# Fitting a minibinder to the strands of a cupin

A lone tyrosine borders a patch of leucines on the strands of our target, a cupin from a Gammaproteobacteria bacterium. A 67-residue helical minibinder is modelled against this largely nonpolar surface.

Target sequence: MMNLFDNANLRWKRFTGNHHFNYPIDYESALLGARDDGHVDLLYRWAPNAYCHFHKHTAITTSLVLEGELHVMDIDPKTGEETQTKVRRPGDYACKLPGDVHMEKGGPEGALVLFNLFTKDGSLAETLSDEGQVLSESTIDQILRGKPSR

Starting binder: DLFNLSEEELEELFEENGPDFLYELRKELRKFFEKRIKINISKIKFFINIQIVLYKFGFSFSEILEN

The two are predicted to dock like this:
């Protein structure tokens, strides 16, 4: 079991886009804890009006918005089209099952969100291309070893 | 203060008080989010711990917040 709550400071990793992505990506993640039974607790922080990568969840993923606003664009995995956009505010809780596909964006003040993941096979999420092709996979082993996963 | 209790202390409160604990938890969570209180590490740990305790007793966190 890994528990980083006993440290005085969170260790944030920053993720930004590159020339292969047509949207502004700027967010950070911090590992809060990971258990050998497949539970992972993460804190995510979006820059104002910036996105995370387009992705598909491969673990049961629950989220609680703590500060700011998180704008969620649900994507139909068969068509690639946005089916709806939701704005989530502090106190809003959601559960996403494996297979759910979306993009998330920080609101005008950014967003701070607590994520709790449960994986049976070590897979947490897949980063997708605009056409829905899997570009990379995030795993619990990568998080525990500190490697960039997106 | 509810937000400073350990996982074990929260579990004991739930066992001892049952539905009364859920009522008080819901009330305190609503006040917390309505006041836009700044989040620190102890509050984040509380949110993790209370989810674990609720699941042990057969409740989802969404059931607490959506009332």

All structures here are computer models, and all binding effects are predicted from them, not measured. Each candidate makes substitutions in the running best, initially the starting binder.

## Candidate 1

K38N, I39K, I44Y and L65K come together. Binder loop residue I39 packs against target L66, E67 and L112, while I44, in helix 3, meets target L43. Loop residues K38 and L65 only graze the cupin.

Predicted binding is reduced, and the binder cannot be placed reliably. Burying a lysine among leucines is probably costly, though any of the four substitutions could contribute.

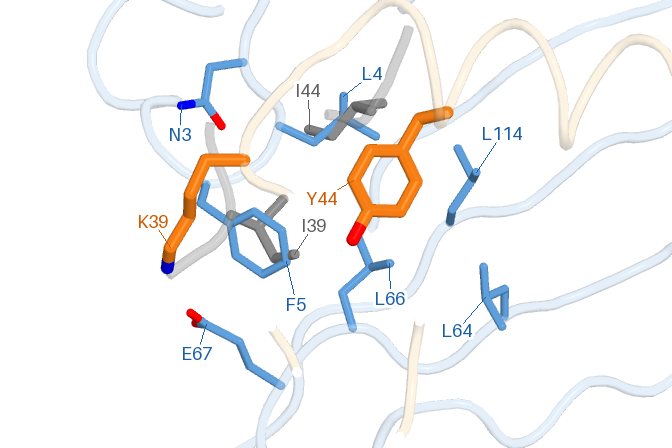
I44Y and I39K, with old side chains gray, new ones orange and target residues, including F5, L66 and E67, blue. The close-ups each come from a single predicted structure, whose polar contacts are dashed; a bond that most other predictions lack is treated as absent in the text.

## Candidate 2

I39H and S62G alter two binder loops. Besides packing, I39 makes a backbone hydrogen bond to target E67; S62 rests against target Y93.

Predicted affinity falls, and the pose is uncertain. Histidine could keep the backbone bond, so its polar ring or glycine's added flexibility is the likelier cause.

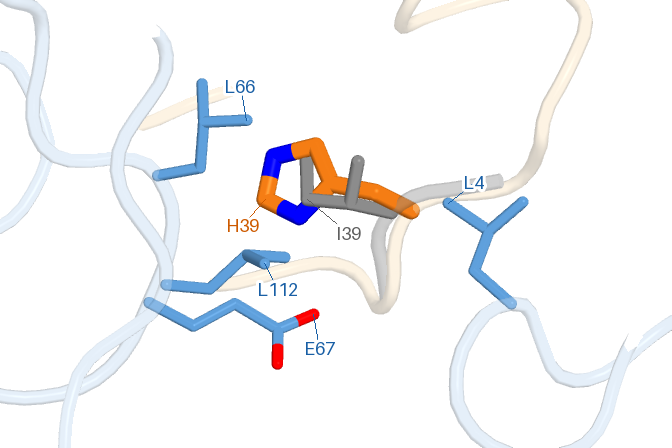
I39H beside target L66, E67 and L112.

## Candidate 3

F33P in helix 2 accompanies I44M and I48Y in helix 3. Binder F33 covers target L64, L66, P90 and G91; I44 meets target L43, and I48 meets target D41 and L114.

The modelled interface deteriorates, so the starting binder remains the running best. No dependable pose emerges, but proline is a natural suspect because it removes a broad ring and tends to break helices.

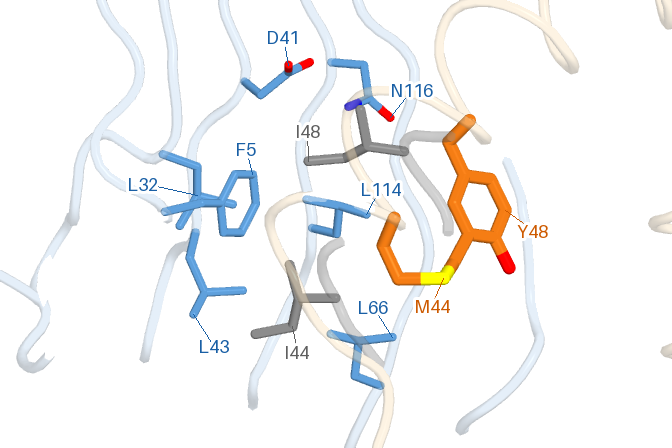
I48Y and I44M overlaid on the earlier pose, near target D41, L43 and L114.

## Candidate 4

K45T and Y55R replace two helix 3 residues, neither in steady contact with the target.

Predicted binding is greatly improved, and both carry forward. Binder T45 brushes target F5, and R55 packs against target H39, despite lying near the like-charged target R35. Elsewhere, binder L65 gains packing on target Y93, while binder Q51 loses its hydrogen bond to target N116. The binder may be seated better overall, but these contacts do not fully explain so large a gain, and neither substitution can be credited alone.

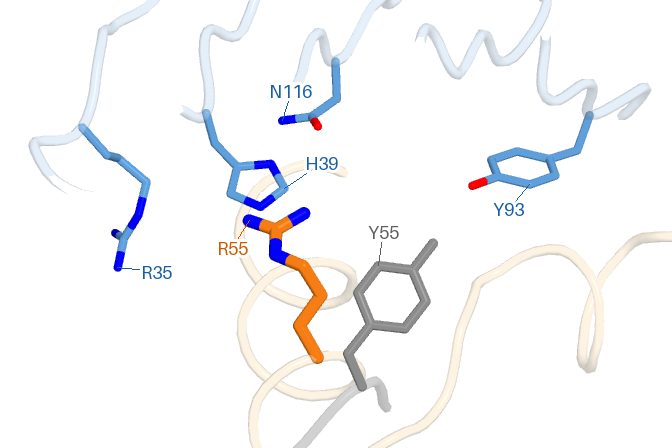
Y55R with target R35, H39, Y93 and N116.

## Candidate 5

R36L, I39D, F61H and L65Q all fall in binder loops. R36 leans on target P90, I39 lies against target L66, E67 and L112, and F61 and L65 share target L64 and Y93.

The set is predicted to destabilize the complex severely, leaving its geometry unresolved. Aspartate would bring negative charge beside target E67, while histidine and glutamine would make a nonpolar contact more polar.

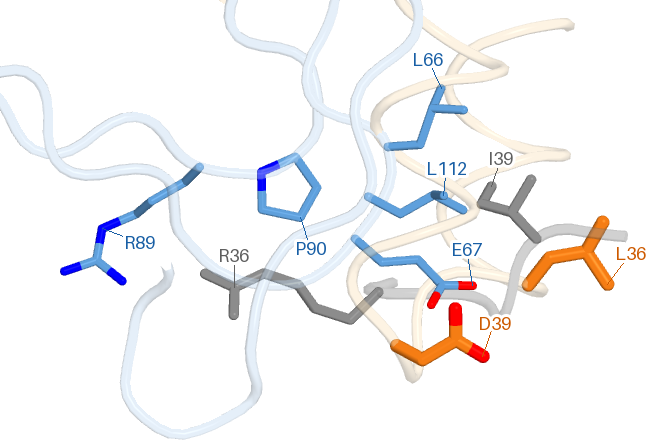
I39D and R36L overlaid on the earlier pose, near target L66, E67 and P90.

## Candidate 6

Next come F33W, T45I, N49A and L65I. Binder F33 spans the patch around target L64 and P90, and L65 meets target L64 and Y93. In helix 3, T45 skims target F5 and N49 has no steady partner.

Predicted affinity falls sharply, with no trustworthy placement. Tryptophan may be too large for the phenylalanine's space, suggesting that shape matters alongside hydrophobicity.

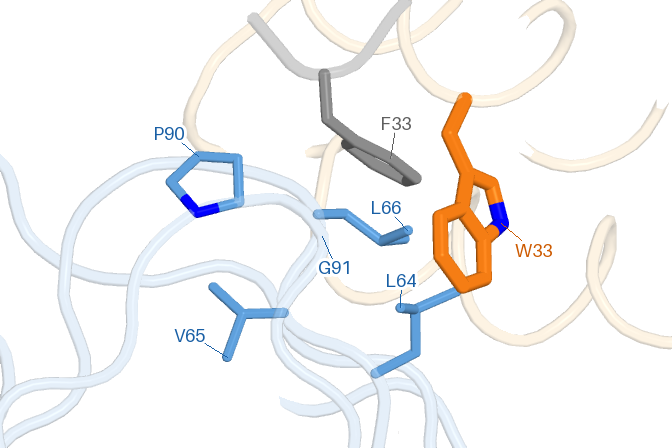
F33W overlaid on the earlier pose, against target L64, L66, P90 and G91.

## Candidate 7

This candidate combines I39F, F47Y, R55Y and F61M. Binder I39 sits by target L66 and L112, and F47, in helix 3, covers target L64 and L66. R55 contacts target H39, and F61 contacts target L64 and Y93.

Predicted binding is greatly reduced, and the new contacts cannot be read reliably. A ring at 39 may crowd its site, and a hydroxyl at 47 would face leucines that offer no side-chain hydrogen bond. Restoring Y55 may also surrender packing.

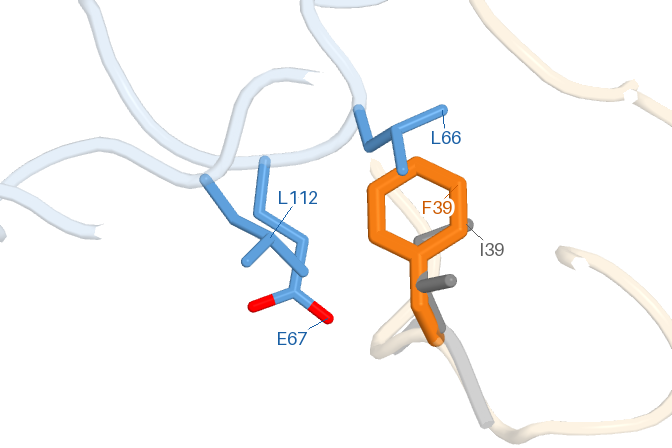
I39F overlaid on the earlier pose, beside target L66, E67 and L112.

## Candidate 8

The substitutions are F33N, I41Q and F61M. Both binder phenylalanines touch target L64, while I41, in helix 3, currently lies against target F5 and D6.

The combination is predicted to be very harmful and yields no settled pose. Removing two aromatic rings plausibly leaves the target's leucines poorly covered; glutamine's share is unknown.

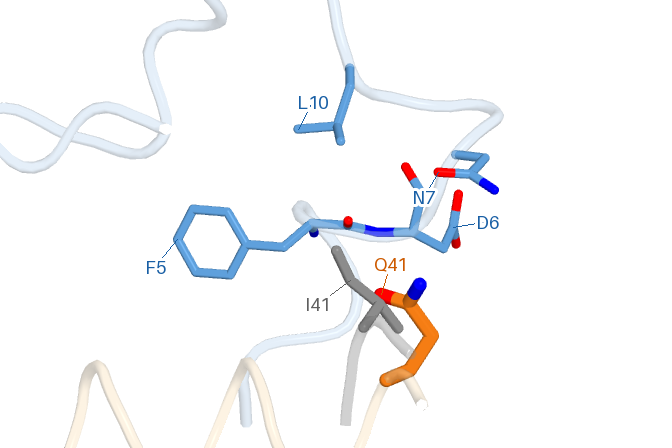
I41Q overlaid on the earlier pose, near target F5, D6 and L10.

## Candidate 9

R36G, I39A and S62A in the loops join T45Q in helix 3. R36 meets target P90, I39 meets target L66, E67 and L112, S62 meets target Y93, and T45 grazes target F5.

The modelled interface deteriorates badly, and the binder's position is unclear. Alanine at 39 and glycine at 36 probably leave that loop too little side chain to pack with.

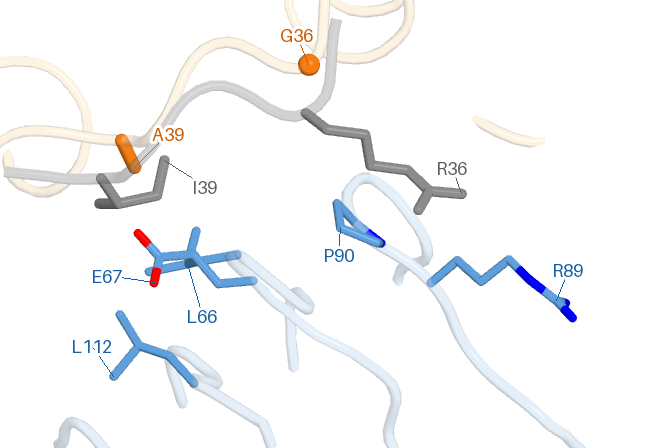
I39A and R36G with target L66, E67, P90 and L112.

## Candidate 10

R36Y, N49F and L65F each introduce a ring. Binder R36 rests on target P90 and L65 on target L64 and Y93, whereas N49 makes no persistent contact.

Predicted affinity falls steeply. Without a reliable pose the cause is open, although rigid rings may fit poorly where the two loop residues already pack.

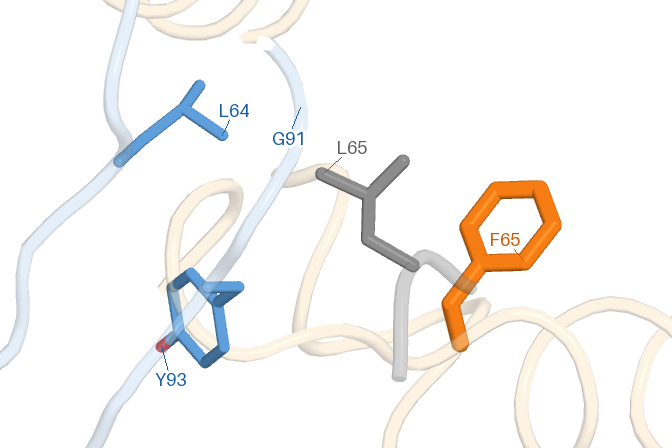
L65F overlaid on the earlier pose, near target L64, G91 and Y93.

## Candidate 11

K38R is paired with F47H. Binder K38 lightly touches target E67, and F47 lies across target L64 and L66.

The pair is predicted to destabilize the complex strongly, and no clear binding mode remains. Since K38R preserves charge at a marginal contact, F47H is the likelier cause: a smaller, polar ring should suit leucines less well.

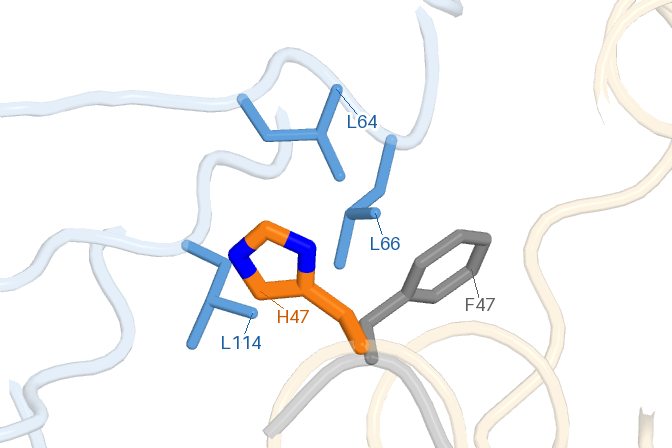
F47H overlaid on the earlier pose, with target L64, L66 and L114.

## Candidate 12

Here F33L, R36Y, I48K and R55Q are combined. Binder F33 and R36 share target P90, with F33 also covering target L64 and L66. I48 now packs against target F5, L32, D41 and L114, and R55 against target H39.

Predicted binding is much reduced, with the arrangement in doubt. Leucine may underfill the space at 33, and lysine at 48 would have mostly nonpolar neighbours despite target D41.

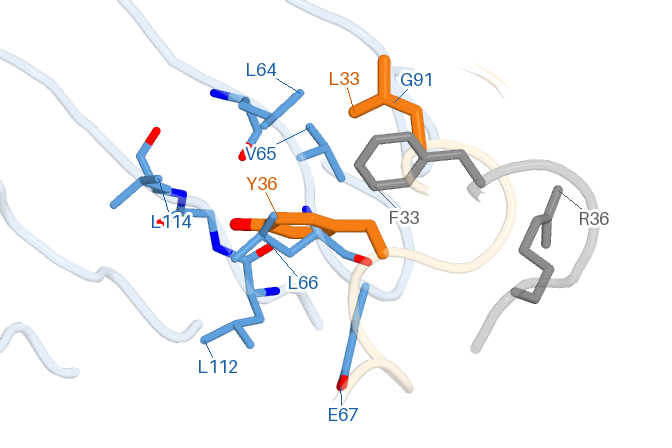
F33L and R36Y overlaid on the earlier pose, near target L64, L66, E67 and G91.

## Candidate 13

I41L, T45R and N49S in helix 3 accompany the loop substitution S62A. I41 contacts target F5 and D6, T45 brushes target F5, N49 has no regular partner, and S62 meets target Y93.

Predicted affinity rises, making this the running best. Binder L41 keeps target F5 but leaves D6, A62 stays on target Y93, and R45 and S49 make no steady contact. Alanine may suit the tyrosine ring better, but the contacts offer no clear explanation. S62A also appears in candidate 9, so that loss probably arises from its companions.

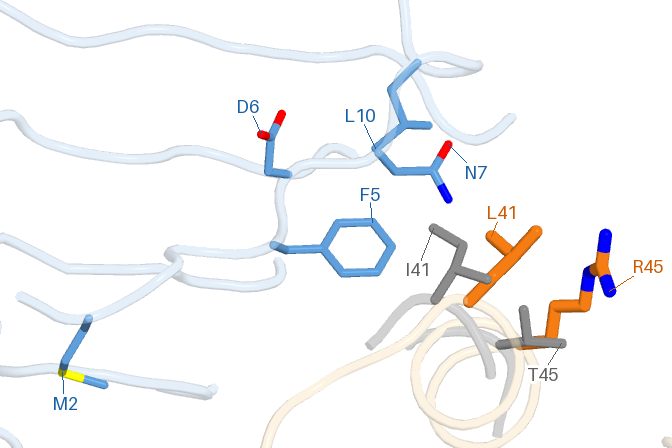
I41L and T45R near target F5, D6 and L10.

## Candidate 14

E16K, K38Y, F47R and Q51Y are made together. E16, in helix 1, has no steady contact, and K38 skims target M2, N3 and E67. In helix 3, F47 covers target L64 and L66, while Q51 grazes target T62, L114 and N116.

These substitutions are predicted to be highly harmful, and no credible pose results. Placing arginine's charge against leucines is a likely cause, consistent with candidate 11, though both candidates also alter binder position 38.

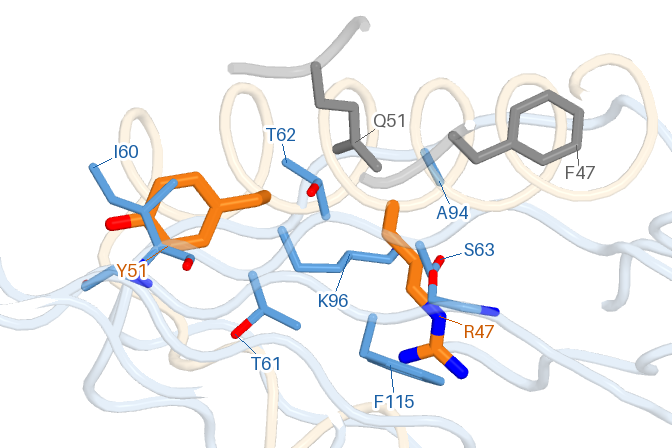
Q51Y and F47R overlaid on the earlier pose, with target residues including T62 and L114.

## Candidate 15

R45Q, I48V and I52D run along helix 3. R45 has no steady partner, I48 packs against target L32, D41 and L114, and I52 leans on target R35.

The modelled interface improves, and all three enter the running best. Binder Q45 packs against target L4 and hydrogen-bonds to its backbone. D52 forms a salt bridge with target R35, though it also approaches the like-charged target D41. V48 makes only light contacts, while binder Q51 gains a hydrogen bond to target D41 and packing on target N116. Together, the polar pairings plausibly outweigh the looser packing at 48.

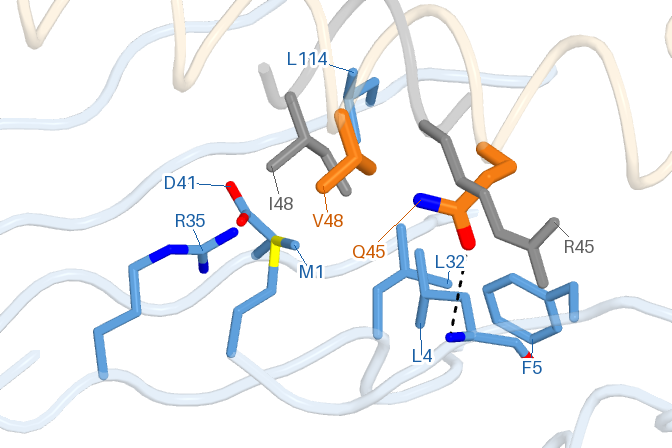
I48V and R45Q with target L4, L32, R35, D41 and L114.

## Candidate 16

R55T changes helix 3, and N67S changes the binder's C-terminal residue. R55 lies against target H39, and N67 just reaches target Y93.

Predicted binding is reduced, so neither is kept. Neither T55 nor S67 holds a steady contact. Their shorter reach seems to cost more than is gained by removing a positive charge near target R35.

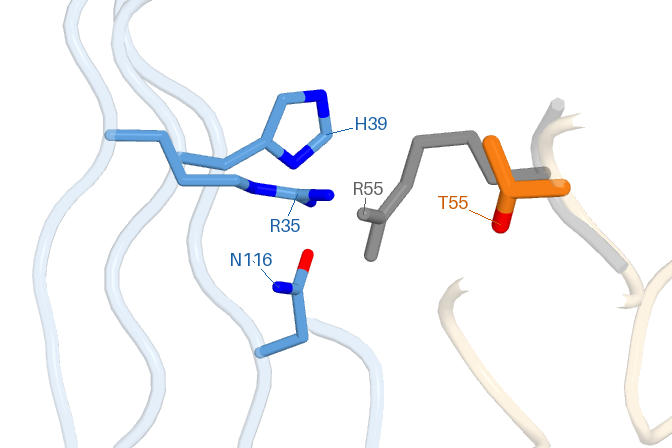
R55T near target R35, H39 and N116.

## What this target wants from a binder

Candidate 15 is the overall best, with a confidently modelled interface and greatly improved predicted binding. Relative to the start, it carries I41L, K45Q, I48V, N49S, I52D, Y55R and S62A.

Final binder: DLFNLSEEELEELFEENGPDFLYELRKELRKFFEKRIKINLSKIQFFVSIQDVLRKFGFSFAEILEN

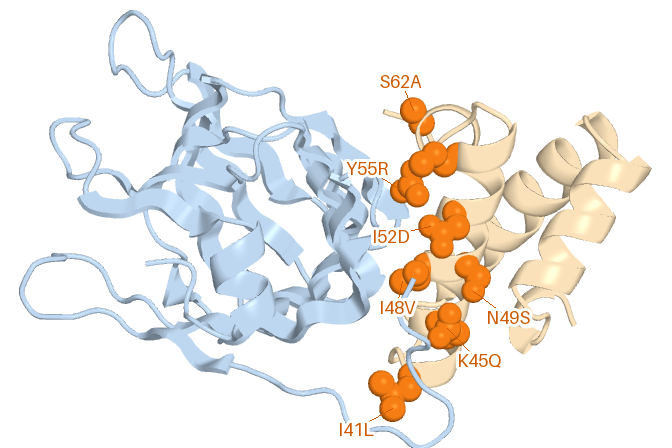
The final complex, with the target pale blue, the binder pale orange and side chains that differ from the start as orange spheres.

The predictions favor a closely fitted nonpolar centre. Binder F33 and F47 cover target L64 and L66, while binder I39 packs against target L66 and L112 and makes a backbone hydrogen bond to target E67. Binder F61 and the small A62 meet target Y93, with binder L65 on target L64. Aliphatic side chains also suit binder positions 41 and 44, which finish against target L10 and target L32 and L43, respectively.

Around that centre, the predictions favor polar side chains that reach a partner: binder Q45 to the backbone of target L4, Q51 to target D41, and D52 to target R35. Binder R36 and R55 lend their length to packing on target P90 and H39.

They disfavor candidates that put charged or polar groups on the leucine patch, resize its packing partners, or place proline in helix 2. Because every candidate changes several residues, these preferences are inferred from combinations and remain tentative for any single position.